The target is a WGR domain-containing protein from Methylobacterium tardum.

Target sequence: MQSQCVTYRVLERLDGRFDIEVTGTNGFTVQREGFTSVTEADAALRDLRAALSIRRWHLVPQGGPALA

Starting antibody Fv, numbered sequentially along each chain: VH: EVQLVESGGGLVQPGGSLRLSCAASGFTVSDYDIHWVRQAPGKGLEWVAYIYTKYGRTSYADSVKGRFTISADTSKNTAYLQMNSLRAEDTAVYYCARLIYDPTSFLVIALAYWGQGTLVTVSS VL: DIQMTQSPSSLSASVGDRVTITCRASQSTVFDLAWYQQKPGKAPKLLIYSDSTLQSGVPSRFSGSRSGTDFTLTISSLQPEDFATYYCQQFDFGSGITFGQGTKVEIK

Modelled complex:
């Protein structure tokens, strides 16, 4: 069994839309852009997580520093 | 109309350097991935590198990592591939390409737009 | 990492023949497959993305399908302009973008 983590972040655009950036273990990044709501973005992440589970890859949020 | 035009290919000795250009029109280079794909004479396609300047992302194939650097100049709407420490096996036609973009598509990775290619020959 | 094994390496066919080209992934894939056509001296041309979606301007005689880790490009009735080399292409976070080695379709 080979378990790996793939990180994601959700980026809010100035026009109120959302982009998803997904980064693999070798630093290769893919994007899907222009989601119209956080609900649409979350649905896409749920679908991606299900797809990645085929390879036993875990989709985890890219940690950001908490601002003090 | 999306167009990509490569330039800067030529003959270079092993260990030498060369800089390729990918001039884009019909889109803003900072808004899209730009990929380099090469093809050795009589051989298949090999992905080399990509840049996505909007979020500061680059990646390289293991075969070129540490020797090639991809960059972009948004004022010229142009991406570049700086190739250093060139080897005979780097001899190829180098294409730049852009991914198909469809905001409604789930994670599609396909190269819809290609330039004409520029030949790099590394020969001693 | 995922490797794509494309078969056959070459084939000879006549105008009107049904042609089938296969790519097999070494592991289950997450991202969709793309197919390209390349004629001598020209850049590759995207034919199919998302396993089976035709790129704009591509004739309907081209089709793509998947079964597990096997992916198939089919030309239902070969035309003179279809003699070319065909490549499959996948993406995976471990290996990045990887192409099959190509299938040359030649006139019989």
């Amino acid at each position: 069994m080979q378990s790996q983590c793939v990180t994601y972040r959700v980026l809010e655009r100035l026009d109120g839309r959302f982009d998803i950036e997904v980064t693999g273990t070798n630093g290769f990044t893919v994007q899907r852009e222009g989601f119209t709501s956080v609900t649409e973005a979350d649905a896409a992440l749920r679908d991606l997580r299900a797809a990645l589970s085929i390879r036993r890859w875990h989709l985890v949020p890219q940690g950001g520093p908490a601002l003090a | 109309e999306v167009q990509l035009v490569e330039s800067g290919g030529g003959l270079v000795q092993p260990g030498g350097s060369l800089r390729l250009s990918c001039a884009a029109s019909g889109f803003t280079v900072s808004d899209y991935d730009i990929h380099w794909v090469r093809q050795a004479p009589g051989k298949g396609l090999e992905w080399v590198a990509y840049i996505y300047t909007k979020y500061g992302r680059t990646s390289y194939a293991d075969s070129v990592k540490g020797r090639f650097t991809i960059s972009a100049d948004t004022s010229k709407n142009t991406a570049y591939l700086q190739m250093n420490s060139l080897r005979a096996e780097d001899t190829a036609v180098y294409y730049c390409a852009r991914l198909i973009y469809d905001p409604t598509s789930f994670l599609v990775i396909a190269l819809a737009y290609w330039g004409q290619g520029t030949l790099v020959t590394v020969s001693s | 990492d995922i490797q794509m094994t494309q078969s056959p390496s070459s084939l000879s066919a006549s105008v009107g023949d049904r042609v089938t080209i296969t790519c097999r992934a070494s592991q289950s894939t997450v991202f969709d497959l793309a197919w390209y056509q390349q004629k001598p001296g020209k850049a590759p041309k995207l034919l199919i993305y998302s396993d089976s979606t035709l790129q704009s301007g591509v004739p309907s005689r081209f089709s793509g399908s998947r079964s597990g880790t096997d992916f198939t490009l089919t030309i239902s009735s070969l035309q003179p302009e279809d003699f070319a080399t065909y490549y499959c292409q996948q993406f995976d976070f471990g290996s990045g973008i990887t192409f099959g080695q190509g299938t040359k379709v030649e006139i019989k």

All structures and outcomes here are computed predictions, and none has been tested in the laboratory.

In the model, heavy-chain D33E appears roughly neutral for binding, so the starting design remains the running best. Asp33 in CDR-H1 only grazes target Gln31, and the longer glutamate also brushes target Thr29 and Val30 without gripping them. Elsewhere, heavy-chain Lys54 loses its salt bridge to target Asp19 at no evident net cost.

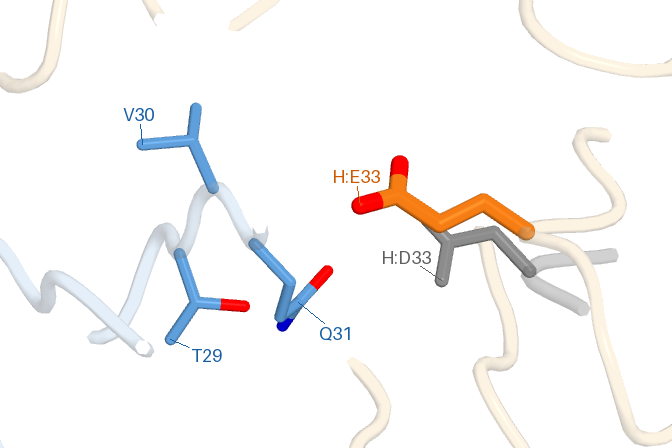
Heavy-chain D33E is shown with the old side chain in gray, the new one in orange, and target Thr29, Val30 and Gln31 in blue. Throughout, dashed lines are the polar contacts of just the one model drawn; the description keeps to bonds found in a majority of the models.

Heavy-chain Y55N with light-chain D92L is predicted to make the binder far less potent than the running best. Tyr55 in CDR-H2 rests on target Leu11 and hydrogen-bonds to target Asp19, while Asp92 in CDR-L3 forms a salt bridge with target Arg55. The variant cannot be placed reliably, but the loss of either the ring or the charge could be responsible.

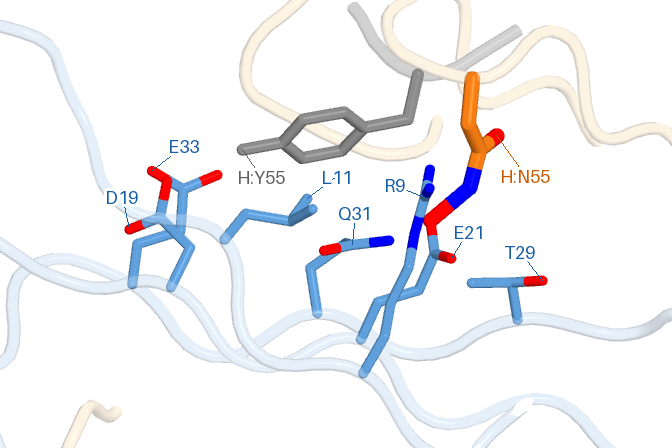
Heavy-chain Y55N is shown with target Leu11, Asp19, Glu21 and Gln31.

Carrying heavy-chain I109F, the binder is expected to attach about as firmly as the running best, and the replacement is not kept. Both side chains lie against target Val30 from this CDR-H3 position, which suggests that isoleucine already supplies enough hydrophobic surface.

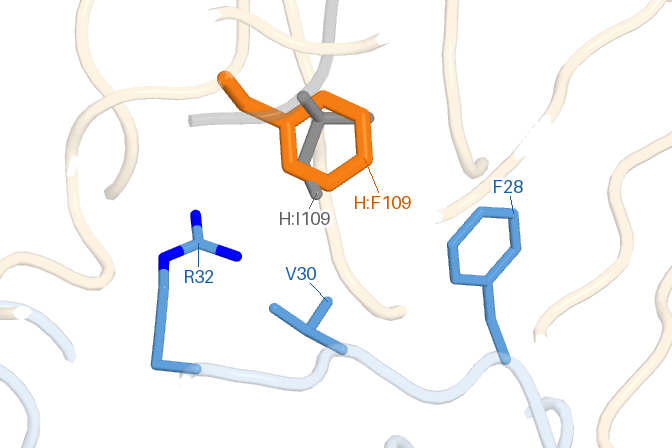
Heavy-chain I109F is shown with target Phe28, Val30 and Arg32.

By prediction, heavy-chain T104R/S105G/F106D with light-chain F93R severely compromises binding and leaves no dependable pose. In the running best, heavy-chain Phe106 covers Ala44 and Leu48 on the target helix, and light-chain Phe93 nestles among target Val6, Val22, Val30, Leu52 and Trp57. Charges probably suit these oily surfaces poorly, though no single replacement can be blamed.

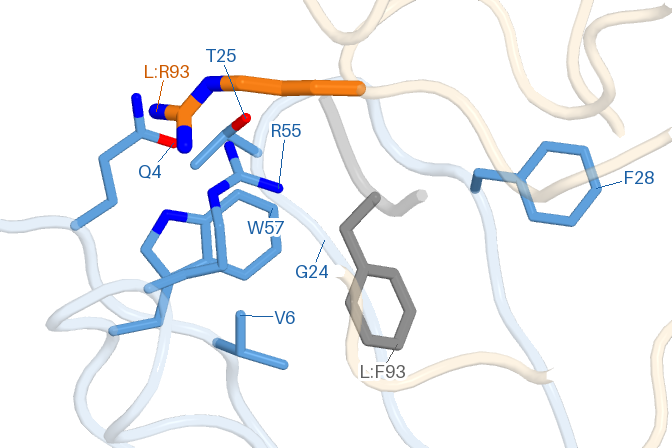
Light-chain F93R is overlaid on the earlier design's pose, with target Val6, Gly24, Phe28 and Trp57.

Light-chain F91N is modelled as making the binder less potent than the running best. Phe91 in CDR-L3 presses against target Phe28 and Val30. Where asparagine would sit is uncertain, but a small polar amide is probably a poor substitute for a ring on this hydrophobic patch.

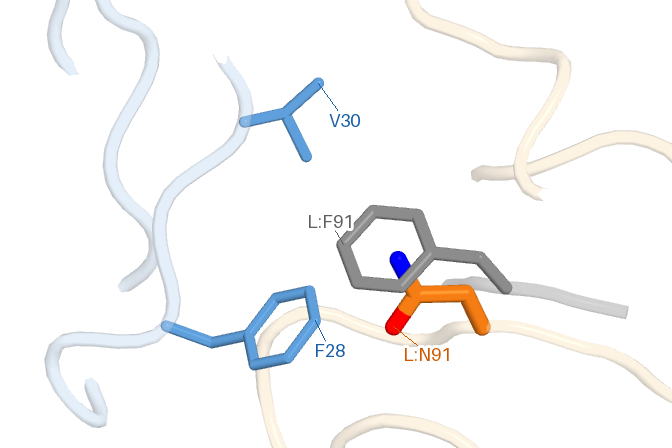
Light-chain F91N is shown with target Phe28 and Val30.

With heavy-chain Y55E and light-chain G96L, the binder is expected to attach less firmly, and its placement is unresolved. Glutamate removes the ring from target Leu11 and may be repelled by target Asp19. Leucine might also crowd CDR-L3, where Gly96 just skims target Asn26 and Phe28.

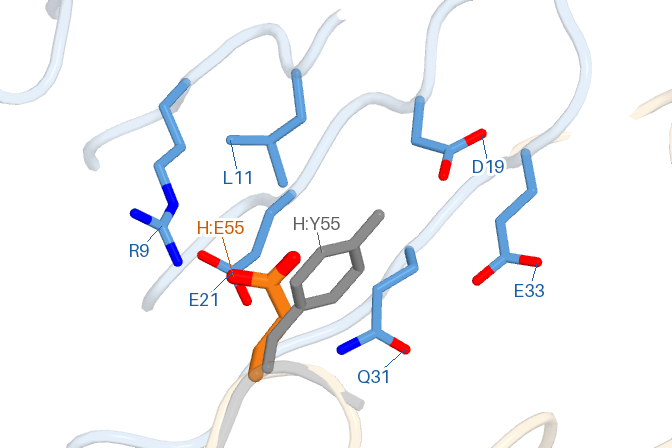
Heavy-chain Y55E is overlaid on the earlier design's pose, with target Leu11, Asp19 and Glu21.

In the model, heavy-chain Y52F with light-chain D92K appears to weaken binding greatly. Tyr52 in CDR-H2 leans on target Gln31 and hydrogen-bonds to target Glu33, and phenylalanine lacks its hydroxyl. Lysine puts a positive charge where aspartate pairs with target Arg55. Either could hurt, and there is no reliable structure to consult.

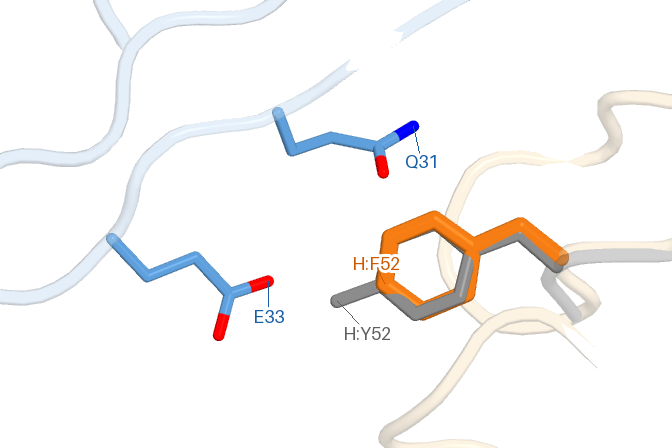
Heavy-chain Y52F is overlaid on the earlier design's pose, with target Gln31 and Glu33.

Heavy-chain D33N/L107V with light-chain F91I/F93H is predicted to lower potency relative to the running best, and gives no settled pose. The original heavy-chain residues hardly reach the target, whereas both light-chain phenylalanines engage the hydrophobic surface around target Val30. Replacing those rings is the likelier cause, although this design does not isolate it.

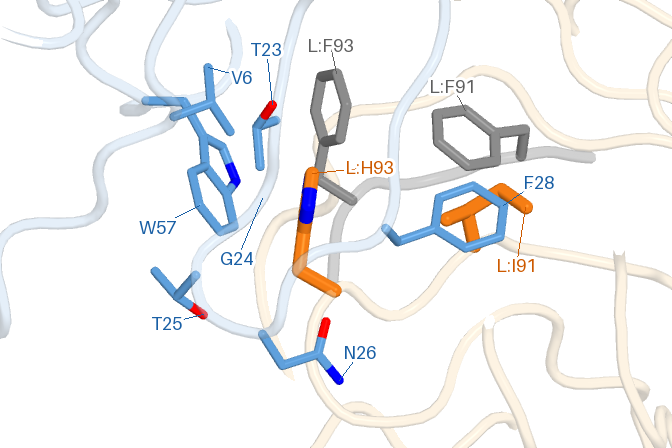
Light-chain F91I/F93H is shown with target Val6, Gly24, Phe28 and Trp57.

Carrying heavy-chain Y55W/S59N, the binder is expected to attach far more firmly, and this design becomes the running best. Tryptophan gives up tyrosine's hydrogen bond to target Asp19 but spreads over target Leu11, Asp19, Ile20, Glu21 and Gln31. Asn59, also in CDR-H2, keeps serine's contact with target Phe28 and adds a hydrogen bond to the backbone of target Asn26. Broader coverage of the strands and the new bond may both help, evidently outweighing the lost salt bridge between heavy-chain Lys54 and target Asp19.

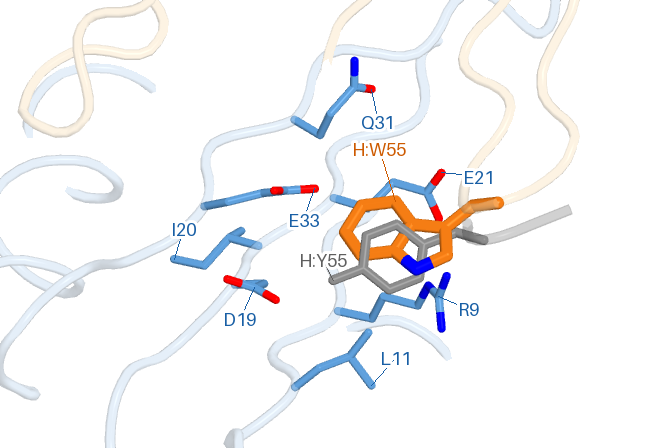
Heavy-chain Y55W is shown with target Leu11, Asp19, Ile20, Glu21 and Gln31.

By prediction, heavy-chain D102S with light-chain G96M sharply reduces binding against the new running best. Serine in CDR-H3 preserves aspartate's backbone hydrogen bond to target Arg32, and methionine settles on target Phe28, which glycine scarcely reaches. Heavy-chain Phe106 leaves target Phe35, and light-chain Phe31 leaves target Val30. The loops may have shifted, but these contacts do not fully explain so large a drop.

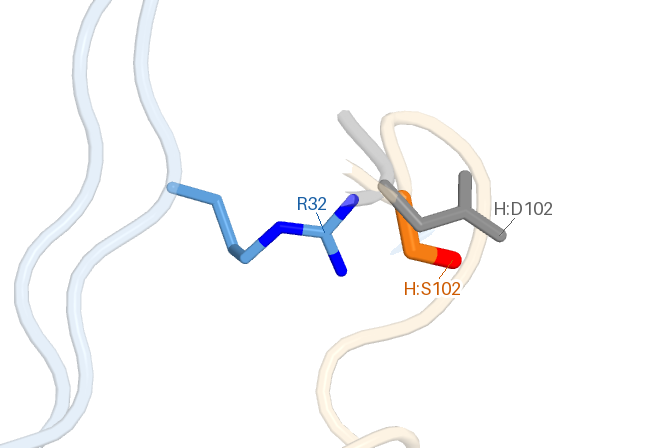
Heavy-chain D102S is shown with target Arg32.

Heavy-chain Y50L/Y101F/D102F/P103L is modelled as making the binder much less potent than the running best. Leu50 in CDR-H2 still meets target Phe28 but cannot make tyrosine's hydrogen bonds to target Thr29. In CDR-H3, positions 101 and 102 lose their hydrogen bonds to target Glu33 and Arg32, respectively. The hydrophobic replacements seem to sacrifice polar anchors for little new packing.

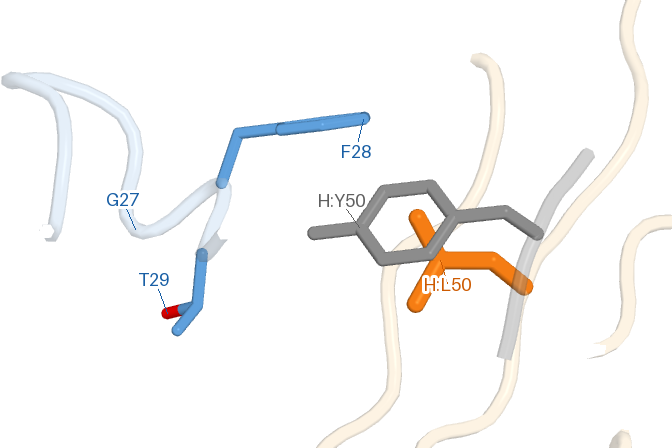
Heavy-chain Y50L is shown with target Gly27, Phe28 and Thr29.

With heavy-chain T58I/Y101D and light-chain F93L/G96A, the binder is expected to hold far less firmly. Light-chain Leu93 retains target Val6, Val22 and Gly24 and gains a backbone hydrogen bond with target Thr25, but misses the ring's contacts with target Phe28, Val30, Leu52 and Trp57. Heavy-chain Asp101 loses tyrosine's bond to the backbone of target Glu33. An underfilled pocket and that missing bond are both plausible contributors.

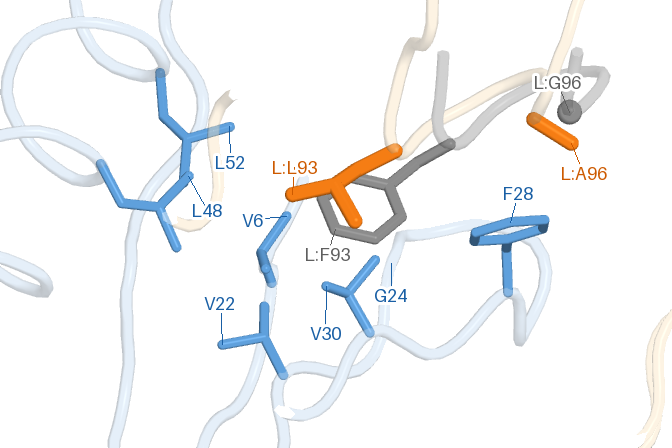
Light-chain F93L/G96A is shown with target Val6, Val22, Phe28, Val30 and Leu52.

In the model, heavy-chain D33N/R57D/L107F/A112D appears to boost binding, and all four replacements join the running best. In CDR-H2, Arg57 pairs with target Glu21 but lies near the positive target Arg9. Asp57 instead hydrogen-bonds to target Thr29 and Gln31, while facing a like charge in that same Glu21. Heavy-chain Asn33 drops aspartate's hydrogen bond to target Gln31. In CDR-H3, Phe107 covers target Leu48 and Ala51 as leucine does, and position 112 stays off the interface. Heavy-chain Trp55 also gains contacts with target Arg9 and Glu33. The rearranged polar network may account for the gain, but the credit belongs to the set.

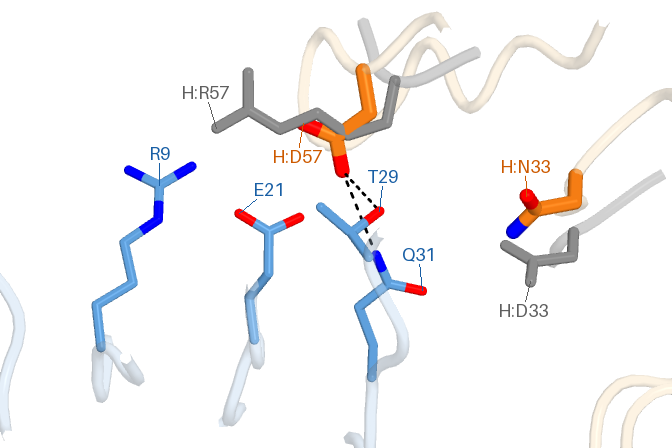
Heavy-chain D33N/R57D is shown with target Arg9, Glu21, Thr29 and Gln31.

Heavy-chain Y50M/P103G with light-chain F91Y/D92V is predicted to make the binder far less potent than the running best, with no trustworthy placement. Methionine cannot reproduce tyrosine's hydrogen bonds to target Thr29, and valine cannot form the salt bridge to target Arg55. Glycine may also loosen CDR-H3 where its backbone bonds to target Arg32, and the new tyrosine adds a hydroxyl near target Phe28 and Val30. These effects cannot be separated.

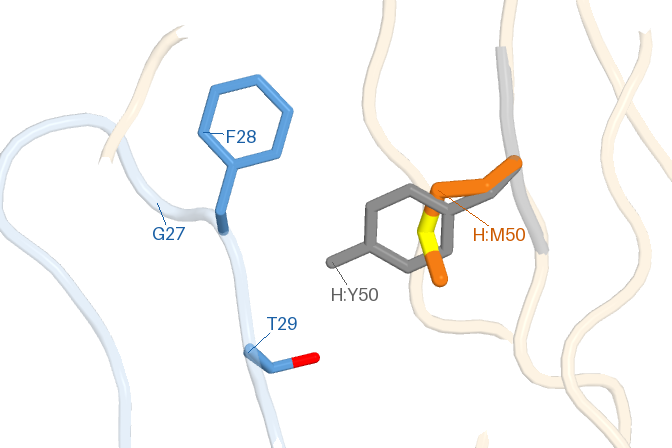
Heavy-chain Y50M is overlaid on the earlier design's pose, with target Gly27, Phe28 and Thr29.

Carrying heavy-chain K54N, the binder is expected to attach more firmly, and this design becomes the running best. Lys54 in CDR-H2 by now forms a salt bridge with target Glu33, which asparagine only brushes. Heavy-chain Tyr101 gains a hydrogen bond to that glutamate, so the shorter, neutral side chain may free it for a better-placed partner.

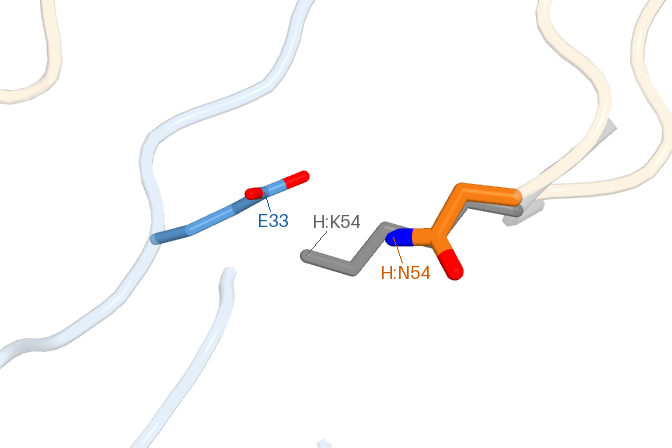
Heavy-chain K54N is shown with target Glu33.

By prediction, heavy-chain Y50S greatly compromises binding. Tyr50 lies against target Phe28 and hydrogen-bonds to both the backbone and side chain of target Thr29, whereas serine makes no lasting contact. Heavy-chain Asn59 also loses its bond to target Asn26, and heavy-chain Phe106 its contact with target Val30. A hydroxyl seems of little use here without the ring's reach and surface.

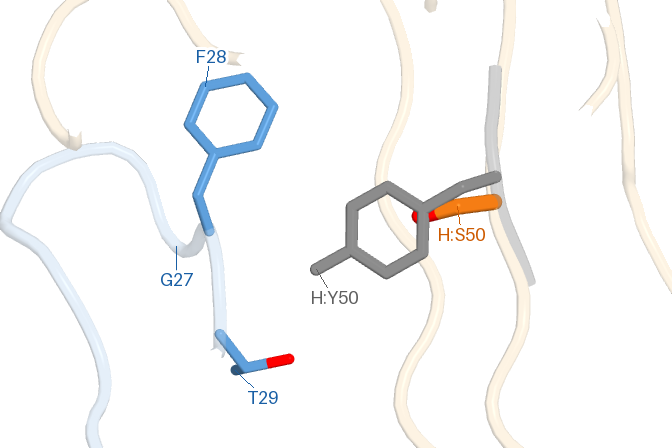
Heavy-chain Y50S is shown with target Gly27, Phe28 and Thr29.

The best design overall carries heavy-chain D33N/K54N/Y55W/R57D/S59N/L107F/A112D and an unchanged light chain. It is predicted to bind far better than the starting design, and its interface is modelled with confidence.

Final sequence: VH: EVQLVESGGGLVQPGGSLRLSCAASGFTVSDYNIHWVRQAPGKGLEWVAYIYTNWGDTNYADSVKGRFTISADTSKNTAYLQMNSLRAEDTAVYYCARLIYDPTSFFVIALDYWGQGTLVTVSS VL: DIQMTQSPSSLSASVGDRVTITCRASQSTVFDLAWYQQKPGKAPKLLIYSDSTLQSGVPSRFSGSRSGTDFTLTISSLQPEDFATYYCQQFDFGSGITFGQGTKVEIK

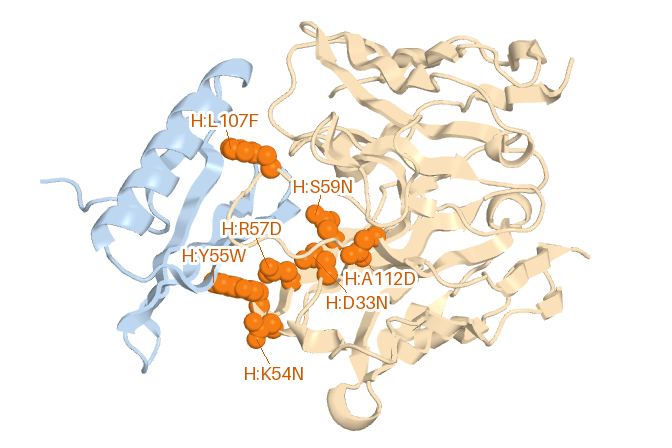
The whole final complex is shown with the target in pale blue, the binder in pale orange, and side chains that differ from the start as orange spheres.

The predictions favor aromatic side chains across the target's strands and helix. On the heavy chain, these are Tyr50 at target Phe28 and Thr29, Trp55 over the strands around target Leu11, and Phe106 between target Val30 and Leu48. On the light chain, they are Phe91 at target Phe28 and Val30, and Phe93 in the pocket lined by target Val6, Val22, Leu52 and Trp57. Single replacements support heavy-chain Tyr50 and light-chain Phe91, while the others rest on contacts and combined changes.

Around these rings, the predictions favor an acidic light-chain Asp92 opposite target Arg55, hydrogen-bonding side chains at heavy-chain positions 52, 57, 59 and 101, and asparagine over lysine at heavy-chain 54. Heavy-chain 109 accepts either isoleucine or phenylalanine. Designs fare worse in the model when they shrink or charge the central rings, exchange hydrogen-bonding residues for hydrophobic ones, remove the acid facing target Arg55, or enlarge light-chain Gly96, although most of these changes are seen only alongside other replacements.